# A nanobody against a nematode TRM112-like protein

Our starting design is a nanobody of 122 residues, placed with all three of its CDR loops against a partly helical site on the multifunctional methyltransferase subunit TRM112-like protein of a nematode. Nothing was measured in the laboratory: all structures and binding outcomes are computed predictions.

The target: MKLLVHNFLSSKFLKGVLNGYPLKLVATKVTRQETDFQPAFLVRMVPRLDWAALRMATQSVVPDLVLPEALPDQWESDEPFLRSIHRALMETEIEEGVLQCPETGREFTISEGIPNMLAREDELA

The starting nanobody: QVQLQESGGGLVQAGGSLRLSCAASGTTSGIIYTGWYRQAPGKERELVAGISRFGNTKYADSVKGRFTISRDNAKNTVYLQMNSLKPEDTAVYYCAVETLDFLTGELGPDYWGQGTQVTVSS

Folding the sequences together gives this model.
Amino acid sequence: MKLLVHNFLSSKFLKGVLNGYPLKLVATKVTRQETDFQPAFLVRMVPRLDWAALRMATQSVVPDLVLPEALPDQWESDEPFLRSIHRALMETEIEEGVLQCPETGREFTISEGIPNMLAREDELA
Amino acid sequence: QVQLQESGGGLVQAGGSLRLSCAASGTTSGIIYTGWYRQAPGKERELVAGISRFGNTKYADSVKGRFTISRDNAKNTVYLQMNSLKPEDTAVYYCAVETLDFLTGELGPDYWGQGTQVTVSS
Repeated sequence: MKLLVHNFLSSKFLKGVLNGYPLKLVATKVTRQETDFQPAFLVRMVPRLDWAALRMATQSVVPDLVLPEALPDQWESDEPFLRSIHRALMETEIEEGVLQCPETGREFTISEGIPNMLAREDELA
Repeated sequence: QVQLQESGGGLVQAGGSLRLSCAASGTTSGIIYTGWYRQAPGKERELVAGISRFGNTKYADSVKGRFTISRDNAKNTVYLQMNSLKPEDTAVYYCAVETLDFLTGELGPDYWGQGTQVTVSS
């Protein structure tokens, strides 16, 4: 699972869950997989993200990478900054771990990089 | 499979106001970004305003301070409030969405509305 995918996941489909976002990420195996740097994609994608959720997830699974609390001025042309985002969003792979609903504690397993977001019929809202 | 229906277009005098609505139906849970675009005769389609799932907004420089994008999640509807309208704002206005189903290296709208005409007379 990439941090890009984590940023858009929620447990809101569950009964009794108001927001279900962000999911708490507990990674047990994390790898780095190099991908082509695409700054135009990043400039377009970053405004679509929840930045605070990305910062928290990055701090948890890429602790040597520090993202700033707010987007810096002229970040769209700041290549070192865009490369930091690229590493977090696109090159970080959560191979094994758990996603947890922040409201109920319901867990979803990540296995072989795939989050299992399936729920029983009686759990659905 | 998202369907978009624009409404609220029409003829208005310069300095007037209009509110456009974009109602989304179908599999709307995957929408990450909604944009209002416009195309004047002989011009390319341009982004006017956009809103992310998380409420982050963006405006074209030509409309900043005059137009406001907003979202009503309960109605699956995105609005464009257009104030202080100018003849240069005359165009067909399109609603479009980006979804999770098409996260690729080429971000762009996955679904488009049919458009609504806005005409600003002097």

We number straight along each chain, without an antibody scheme. In CDR1, Ile32 rests against the target's Phe8, and Tyr33 against its Arg48. From CDR2, Ser52 meets that same arginine, Phe54 lies between it and the target's Phe8, and Arg53 and Asn56 hydrogen-bond to the target's backbone. In CDR3, Glu98 forms salt bridges with the target's Arg44 and Arg48, while Leu100 and Leu107 cover hydrophobic side chains on the helices.

Each mutant is made from the best design so far, the parent sequence, and is compared with it.

## 1. Positions 54, 98, 100 and 108

We begin with leucine in place of Phe54, glutamine in place of Glu98, phenylalanine in place of Leu100 and leucine in place of Gly108. Phe54 touches the target's Phe8, Tyr21 and Arg48 to Asp50, Glu98 pairs with its arginines, Leu100 meets its Phe8, and Gly108 grazes its Arg44.

The mutant ranks far worse, and the model finds no convincing placement for it. Glutamine cannot form a salt bridge, which may matter, but we cannot separate the four effects.

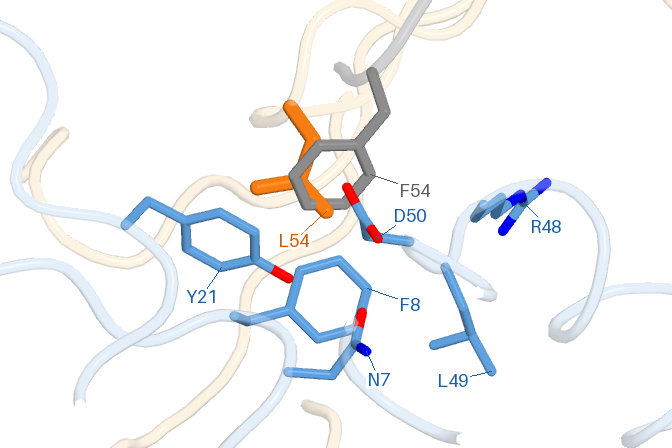
Leucine in place of Phe54 near the target's Phe8, Tyr21 and Arg48, with the old side chain gray, the new one orange and target residues blue. These views use one predicted model apiece and draw its polar contacts as dashes; the description keeps to bonds found in a majority of the models.

## 2. Position 52

Next comes tryptophan in place of Ser52, a small CDR2 residue lying against the target's Arg48.

By the model, this mutant is far less likely to bind, and it has no reliable position on the target. An indole ring can stack with arginine, but there is probably no room for one here.

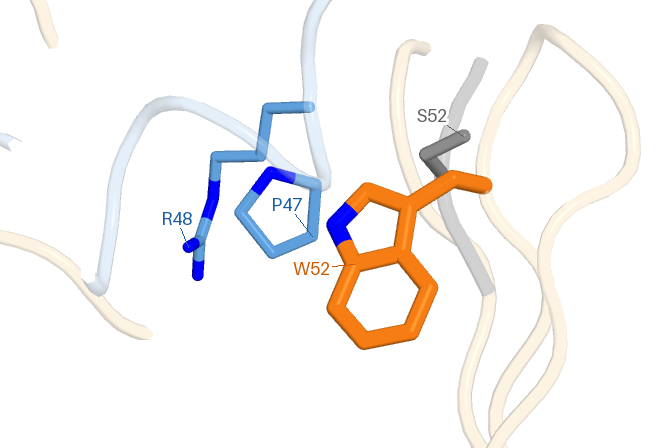
Tryptophan in place of Ser52, with the target's Pro47 and Arg48.

## 3. Position 32

Now we put serine in place of Ile32, the CDR1 side chain resting on the target's Phe8.

The substitution is computed to be unfavorable. Serine only skims the ring, and although the binder's Arg53 and Phe102 now lie against it, Arg53 loses its hydrogen bond to that residue's backbone. Those losses plausibly outweigh the gains, and we keep the starting design.

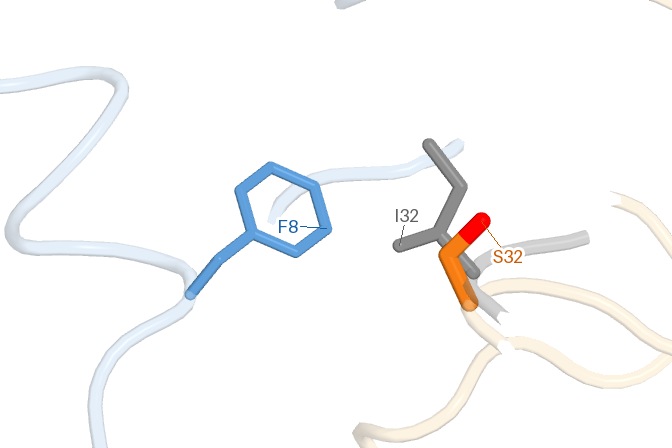
Serine in place of Ile32, beside the target's Phe8.

## 4. Position 105

In CDR3 we try leucine in place of Gly105, which only brushes the target's Gln38 and Phe41.

This one ranks far better and becomes the parent sequence. The leucine settles against the target's Phe41. Nearby, the binder's Leu100 reaches the target's Met45, and its Phe102 reaches the target's Leu4 and Val5. Replacing a flexible glycine may help seat the whole loop on this hydrophobic surface.

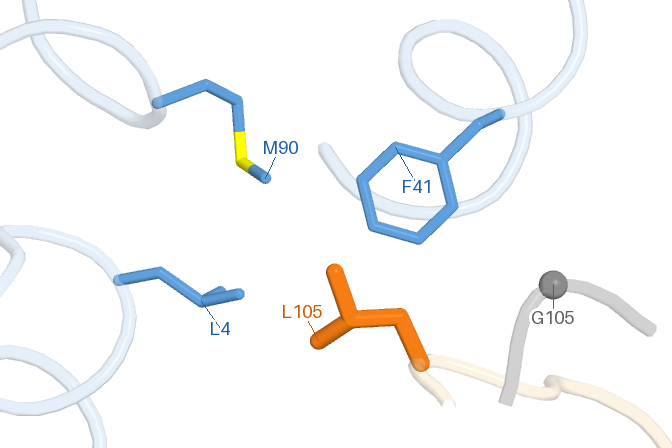
Leucine in place of Gly105 near the target's Leu4, Phe41 and Met90, with the old binder laid onto the new pose.

## 5. Positions 32, 33, 54 and 105

Here we combine serine in place of Ile32, leucine in place of Tyr33, isoleucine in place of Phe54 and alanine in place of Leu105. On the target, Ile32 now touches Phe8 and Arg48, Tyr33 touches Arg48, Phe54 meets Phe8, Tyr21, Leu49 and Asp50, and Leu105 meets Phe41.

The mutant ranks better, and all four substitutions enter the parent sequence. Ser32 lies against the target's Phe8 and hydrogen-bonds to its Arg48. Leu33 also meets that arginine, Ile54 lies along the target's Arg48 to Asp50, and Ala105 makes only light contacts. The binder's Arg53 gains hydrogen bonds to the target's Asn7, while Asn56, Leu100 and Phe102 give up some contact.

Smaller side chains may allow a closer polar fit, though no single one can take the credit. Notice that serine at 32, unfavorable alone, belongs to a favorable combination.

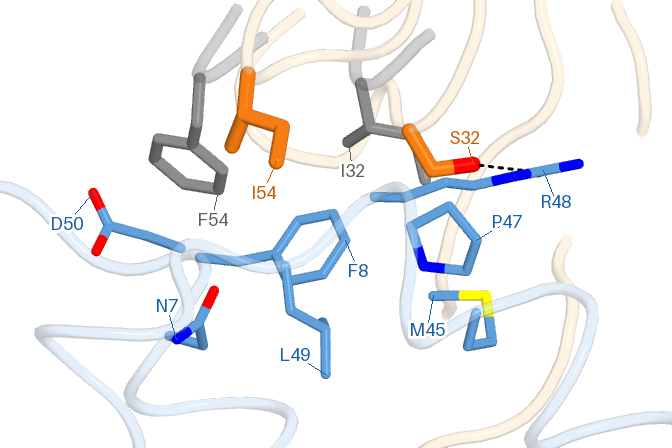
Isoleucine in place of Phe54 and serine in place of Ile32, with the target's Asn7, Phe8 and Pro47 to Asp50.

## 6. Position 32

What about glycine in place of Ser32? The serine contacts the target's Phe8 and hydrogen-bonds to its Arg48.

The change is computed to be strongly unfavorable, leaving no trustworthy complex. Glycine removes the hydroxyl and loosens the backbone, and either could unsettle CDR1.

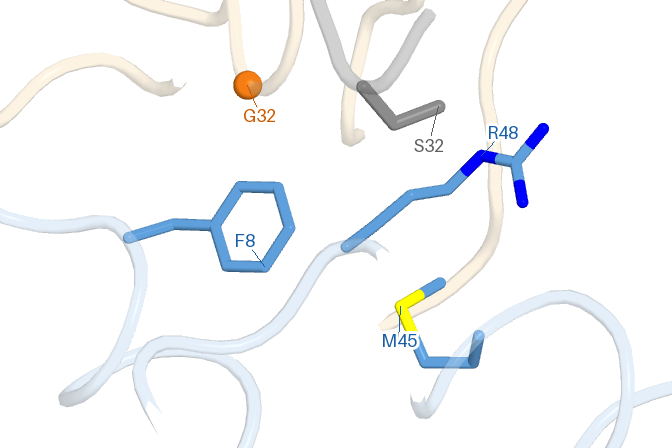
Glycine in place of Ser32, with the target's Phe8, Met45 and Arg48.

## 7. Position 105

We turn to glycine in place of Ala105, which lightly touches the target's Lys2, Leu4, Val5, Phe41 and Met90.

The mutant ranks worse, so alanine stays. Glycine no longer reaches the target's Lys2 or Val5, though the binder's Thr104 gains a backbone hydrogen bond to that lysine. Taken with the earlier leucine result, this suggests that even a small side chain helps here, perhaps by steadying the loop.

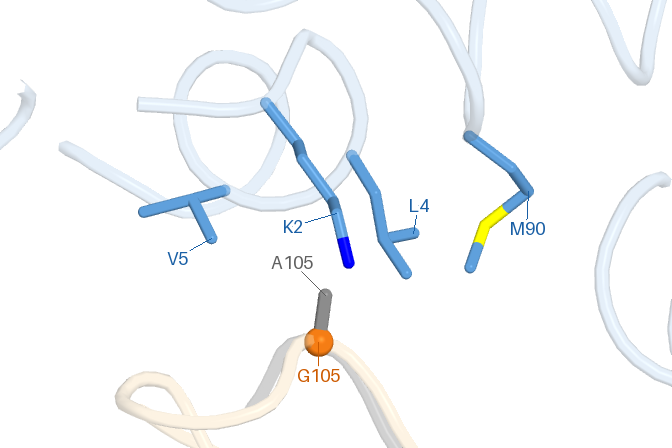
Glycine in place of Ala105, with the target's Lys2, Leu4, Val5 and Met90.

## 8. Positions 29, 31, 33 and 53

This mutant has valine in place of Ser29, lysine in place of Ile31, tryptophan in place of Leu33 and methionine in place of Arg53. Ser29 and Ile31 graze the target's Phe8, and Leu33 meets its Arg48. Arg53 lies against both, hydrogen-bonding to the target's Asn7 and to the backbone of its Asn7 and Arg48.

Binding becomes far less likely by the model, which cannot settle on an arrangement. Methionine cannot reproduce those hydrogen bonds and tryptophan may crowd the site, but neither is tested alone.

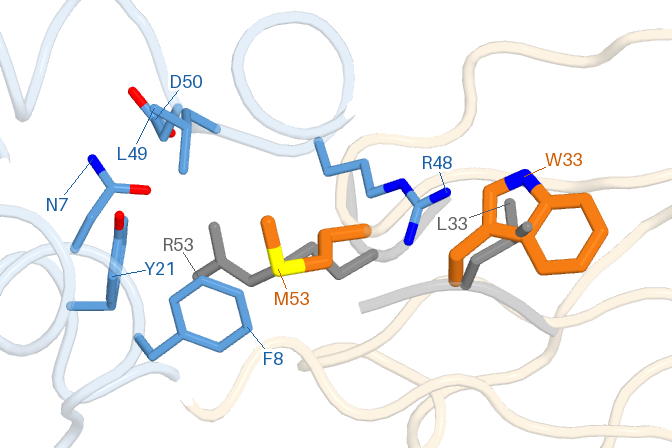
Methionine in place of Arg53 and tryptophan in place of Leu33, laid onto the earlier pose near the target's Asn7, Phe8 and Arg48.

## 9. Positions 31, 32, 98 and 100

Now take valine in place of Ile31, threonine in place of Ser32, isoleucine in place of Glu98 and isoleucine in place of Leu100. Ile31, Ser32 and Leu100 all border the target's Phe8, with Leu100 also on its Leu4. Ser32 bonds to the target's Arg48, and Glu98 supplies the salt bridges.

The set ranks far worse, with no dependable binding geometry. Three substitutions are chemically mild, so suspicion falls on the lost charge at 98, without proof.

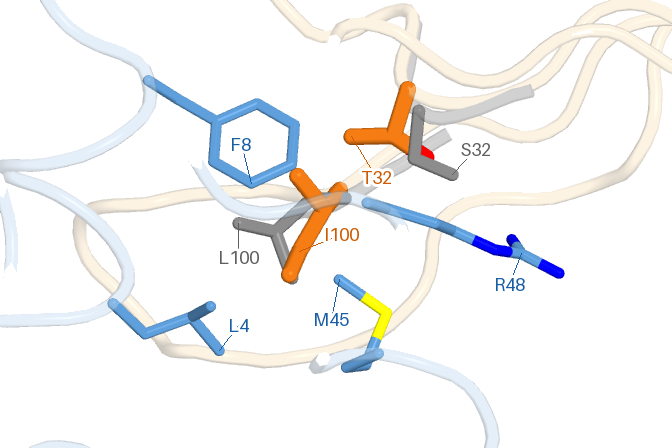
Isoleucine in place of Leu100 and threonine in place of Ser32, laid onto the earlier pose near the target's Leu4, Phe8 and Arg48.

## 10. Positions 32, 52, 54 and 102

We introduce phenylalanine in place of Ser32, valine in place of Ser52, histidine in place of Ile54 and isoleucine in place of Phe102. The first three positions surround the target's Arg48, while Phe102 covers its Val5, Phe8 and Leu9.

Together they are computed to be highly unfavorable, and the placement becomes uncertain. Crowding around the arginine is one possible cause among several.

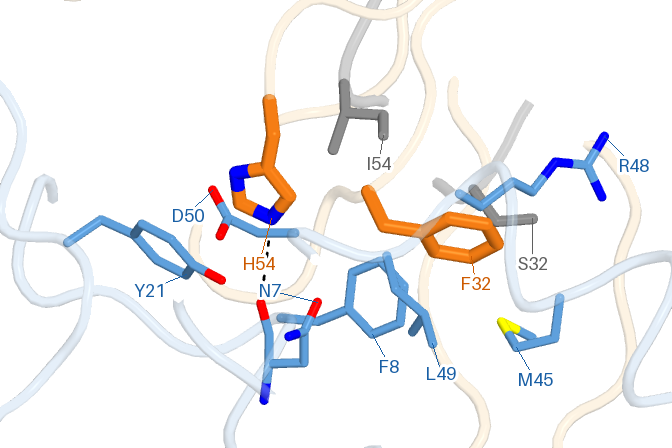
Histidine in place of Ile54 and phenylalanine in place of Ser32, with the target's Phe8, Tyr21 and Arg48 to Asp50.

## 11. Position 98

Here is histidine in place of Glu98, the CDR3 partner of the target's Arg44 and Arg48.

On its own, this change ranks far worse and yields no credible complex. A mostly neutral ring cannot balance two positive side chains, so we infer that this part of the target favors an acid.

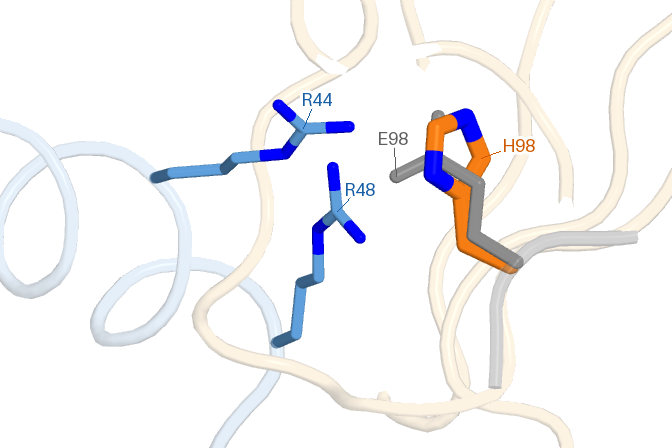
Histidine in place of Glu98, laid onto the earlier pose beside the target's Arg44 and Arg48.

## 12. Position 32

We try valine in place of Ser32, which sits against the target's Phe8 and bonds to its Arg48.

The model makes this mutant much less likely to bind and cannot place it reliably. Isoleucine served here earlier, so hydrophobic side chains are not excluded in general. With its present neighbors, however, the position seems to depend on serine's hydroxyl or compact shape.

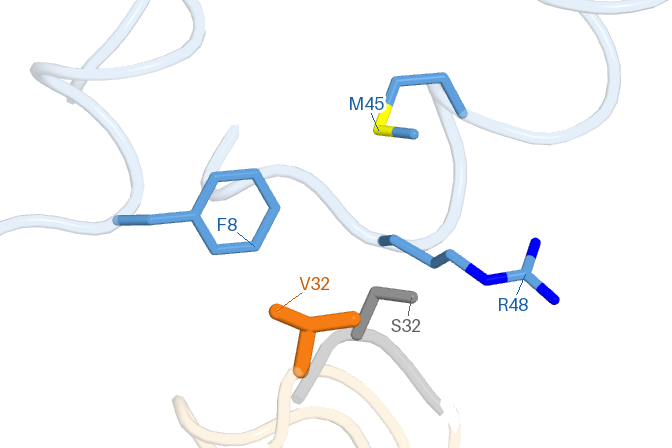
Valine in place of Ser32, near the target's Phe8, Met45 and Arg48.

## 13. Position 32

Consider aspartate in place of Ser32, again between the target's Phe8 and Arg48.

This ranks far worse, without a well-defined complex. An acid could in principle pair with the arginine, but it would also sit against an aromatic ring and might repel the binder's Glu98. A nearby positive charge is apparently not enough.

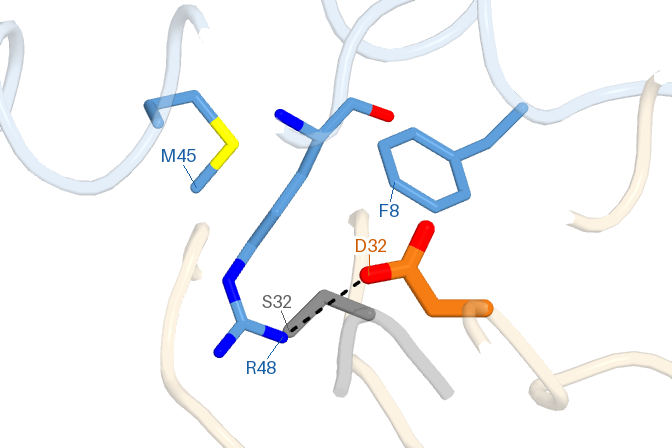
Aspartate in place of Ser32, alongside the target's Phe8, Met45 and Arg48.

## 14. Positions 53, 54, 98 and 100

This time we have tyrosine in place of each of Arg53, Ile54 and Leu100, and aspartate in place of Glu98. Arg53 bonds to the target's Asn7 and Arg48, Ile54 lines its Arg48 to Asp50, Leu100 covers its Leu4 and Phe8, and Glu98 bridges its arginines.

The combination is computed to be very unfavorable, and no clear placement emerges. Aspartate keeps the charge with a shorter reach, but three new rings could equally be responsible.

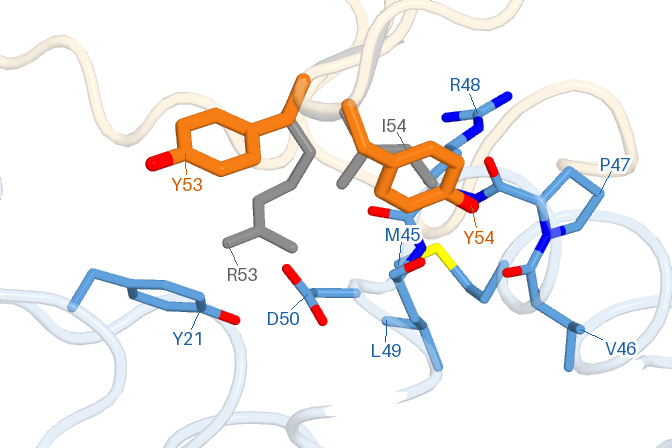
Tyrosine in place of both Arg53 and Ile54, laid onto the earlier pose near the target's Tyr21 and Met45 to Asp50.

## 15. Position 54

Now we put phenylalanine in place of Ile54, restoring the starting residue beside the target's Arg48, Leu49 and Asp50.

The reversion ranks far worse, and the model loses its hold on the complex. Phenylalanine fitted the earlier designs, so the surroundings have presumably changed. Perhaps the ring now competes for space with the binder's Arg53.

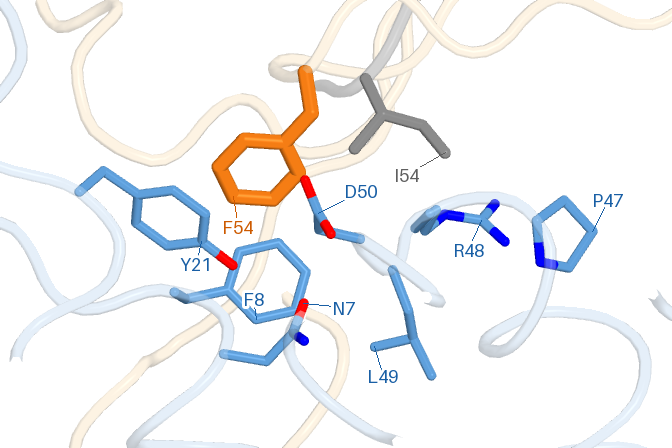
Phenylalanine in place of Ile54, with the target's Asn7, Phe8, Tyr21 and Pro47 to Asp50.

## 16. Position 102

In CDR3 we place leucine in place of Phe102, whose ring covers the target's Val5, Phe8 and Leu9.

By the model, this mutant is more likely to bind, and it becomes the parent sequence. Leucine keeps the contacts with the target's Val5 and Phe8 but no longer reaches its Leu9. The contacts do not explain the gain, though a smaller hydrophobic group may simply fit more comfortably.

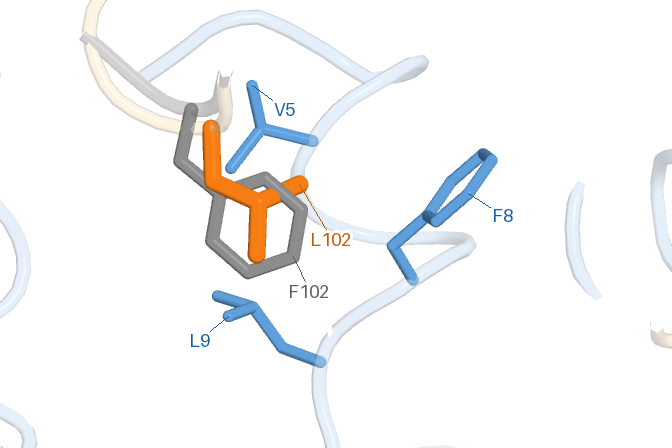
Leucine in place of Phe102, with the target's Val5, Phe8 and Leu9.

## 17. Positions 29, 52, 102 and 105

We combine arginine in place of Ser29, leucine in place of Ser52, glycine in place of Leu102 and phenylalanine in place of Ala105. On the target, Ser29 skims Phe8, Ser52 meets Arg48, Leu102 covers Val5 and Phe8, and Ala105 now rests against Lys2.

The result ranks far worse, with no convincing fit. Glycine strips away a hydrophobic contact while the other changes add bulk, and any of them could contribute.

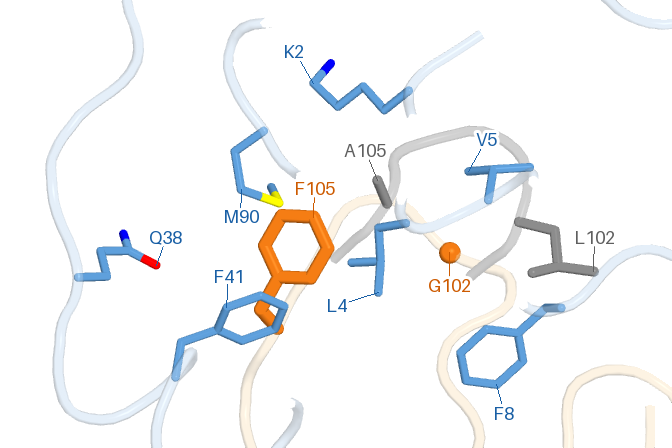
Phenylalanine in place of Ala105 and glycine in place of Leu102, laid onto the earlier pose near the target's Lys2, Val5, Phe8 and Phe41.

## 18. Position 53

Here we test leucine in place of Arg53, which lies against the target's Phe8 and Arg48 and hydrogen-bonds to its Asn7 and to the backbone of its Asn7 and Arg48.

The substitution is computed to be strongly unfavorable, leaving the placement unresolved. Leucine offers hydrophobic contact but no side-chain hydrogen bonds, so arginine's long reach and polar tip probably both matter.

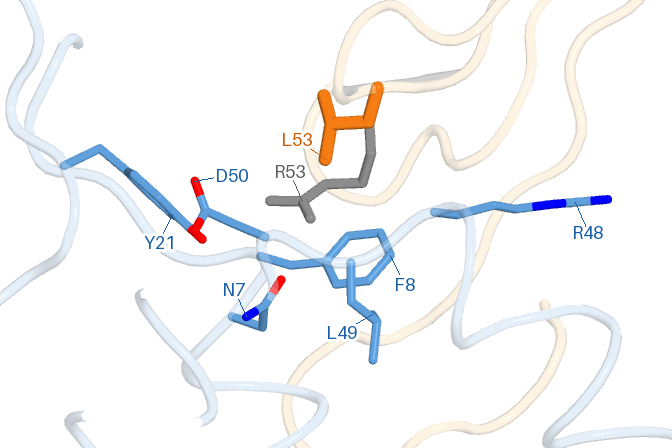
Leucine in place of Arg53, laid onto the earlier pose near the target's Asn7, Phe8 and Arg48.

## What this target asks of a binder

The best design overall is mutant 16, which ranks far better than the start and has a confidently predicted interface. It carries serine in place of Ile32, leucine in place of Tyr33, isoleucine in place of Phe54, leucine in place of Phe102 and alanine in place of Gly105.

Its sequence: QVQLQESGGGLVQAGGSLRLSCAASGTTSGISLTGWYRQAPGKERELVAGISRIGNTKYADSVKGRFTISRDNAKNTVYLQMNSLKPEDTAVYYCAVETLDLLTAELGPDYWGQGTQVTVSS

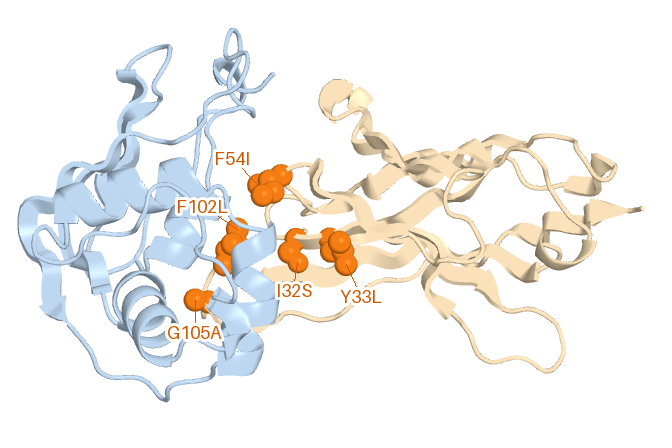
The whole final complex, with the target pale blue, the binder pale orange and side chains that differ from the start as orange spheres.

The predictions favor a binder built around the target's Phe8 and Arg48. On the polar side, they favor Glu98 pairing with the target's Arg44 and Arg48, Arg53 bonding to its Asn7 and backbone, and compact serines at binder positions 32 and 52. On the hydrophobic side, they favor isoleucine at 54, leucine at 102 and a modest side chain at 105. The binder's Leu33, Asn56, Leu100 and Leu107 complete the interface, though none is tested alone.

The predictions argue against losing the acid at 98 or the arginine at 53, against glycine at 32 or 105, and against bulk at 52. Once the neighboring residues have changed, they also disfavor valine or aspartate at 32 and phenylalanine at 54, so each of these side chains is best chosen together with those around it.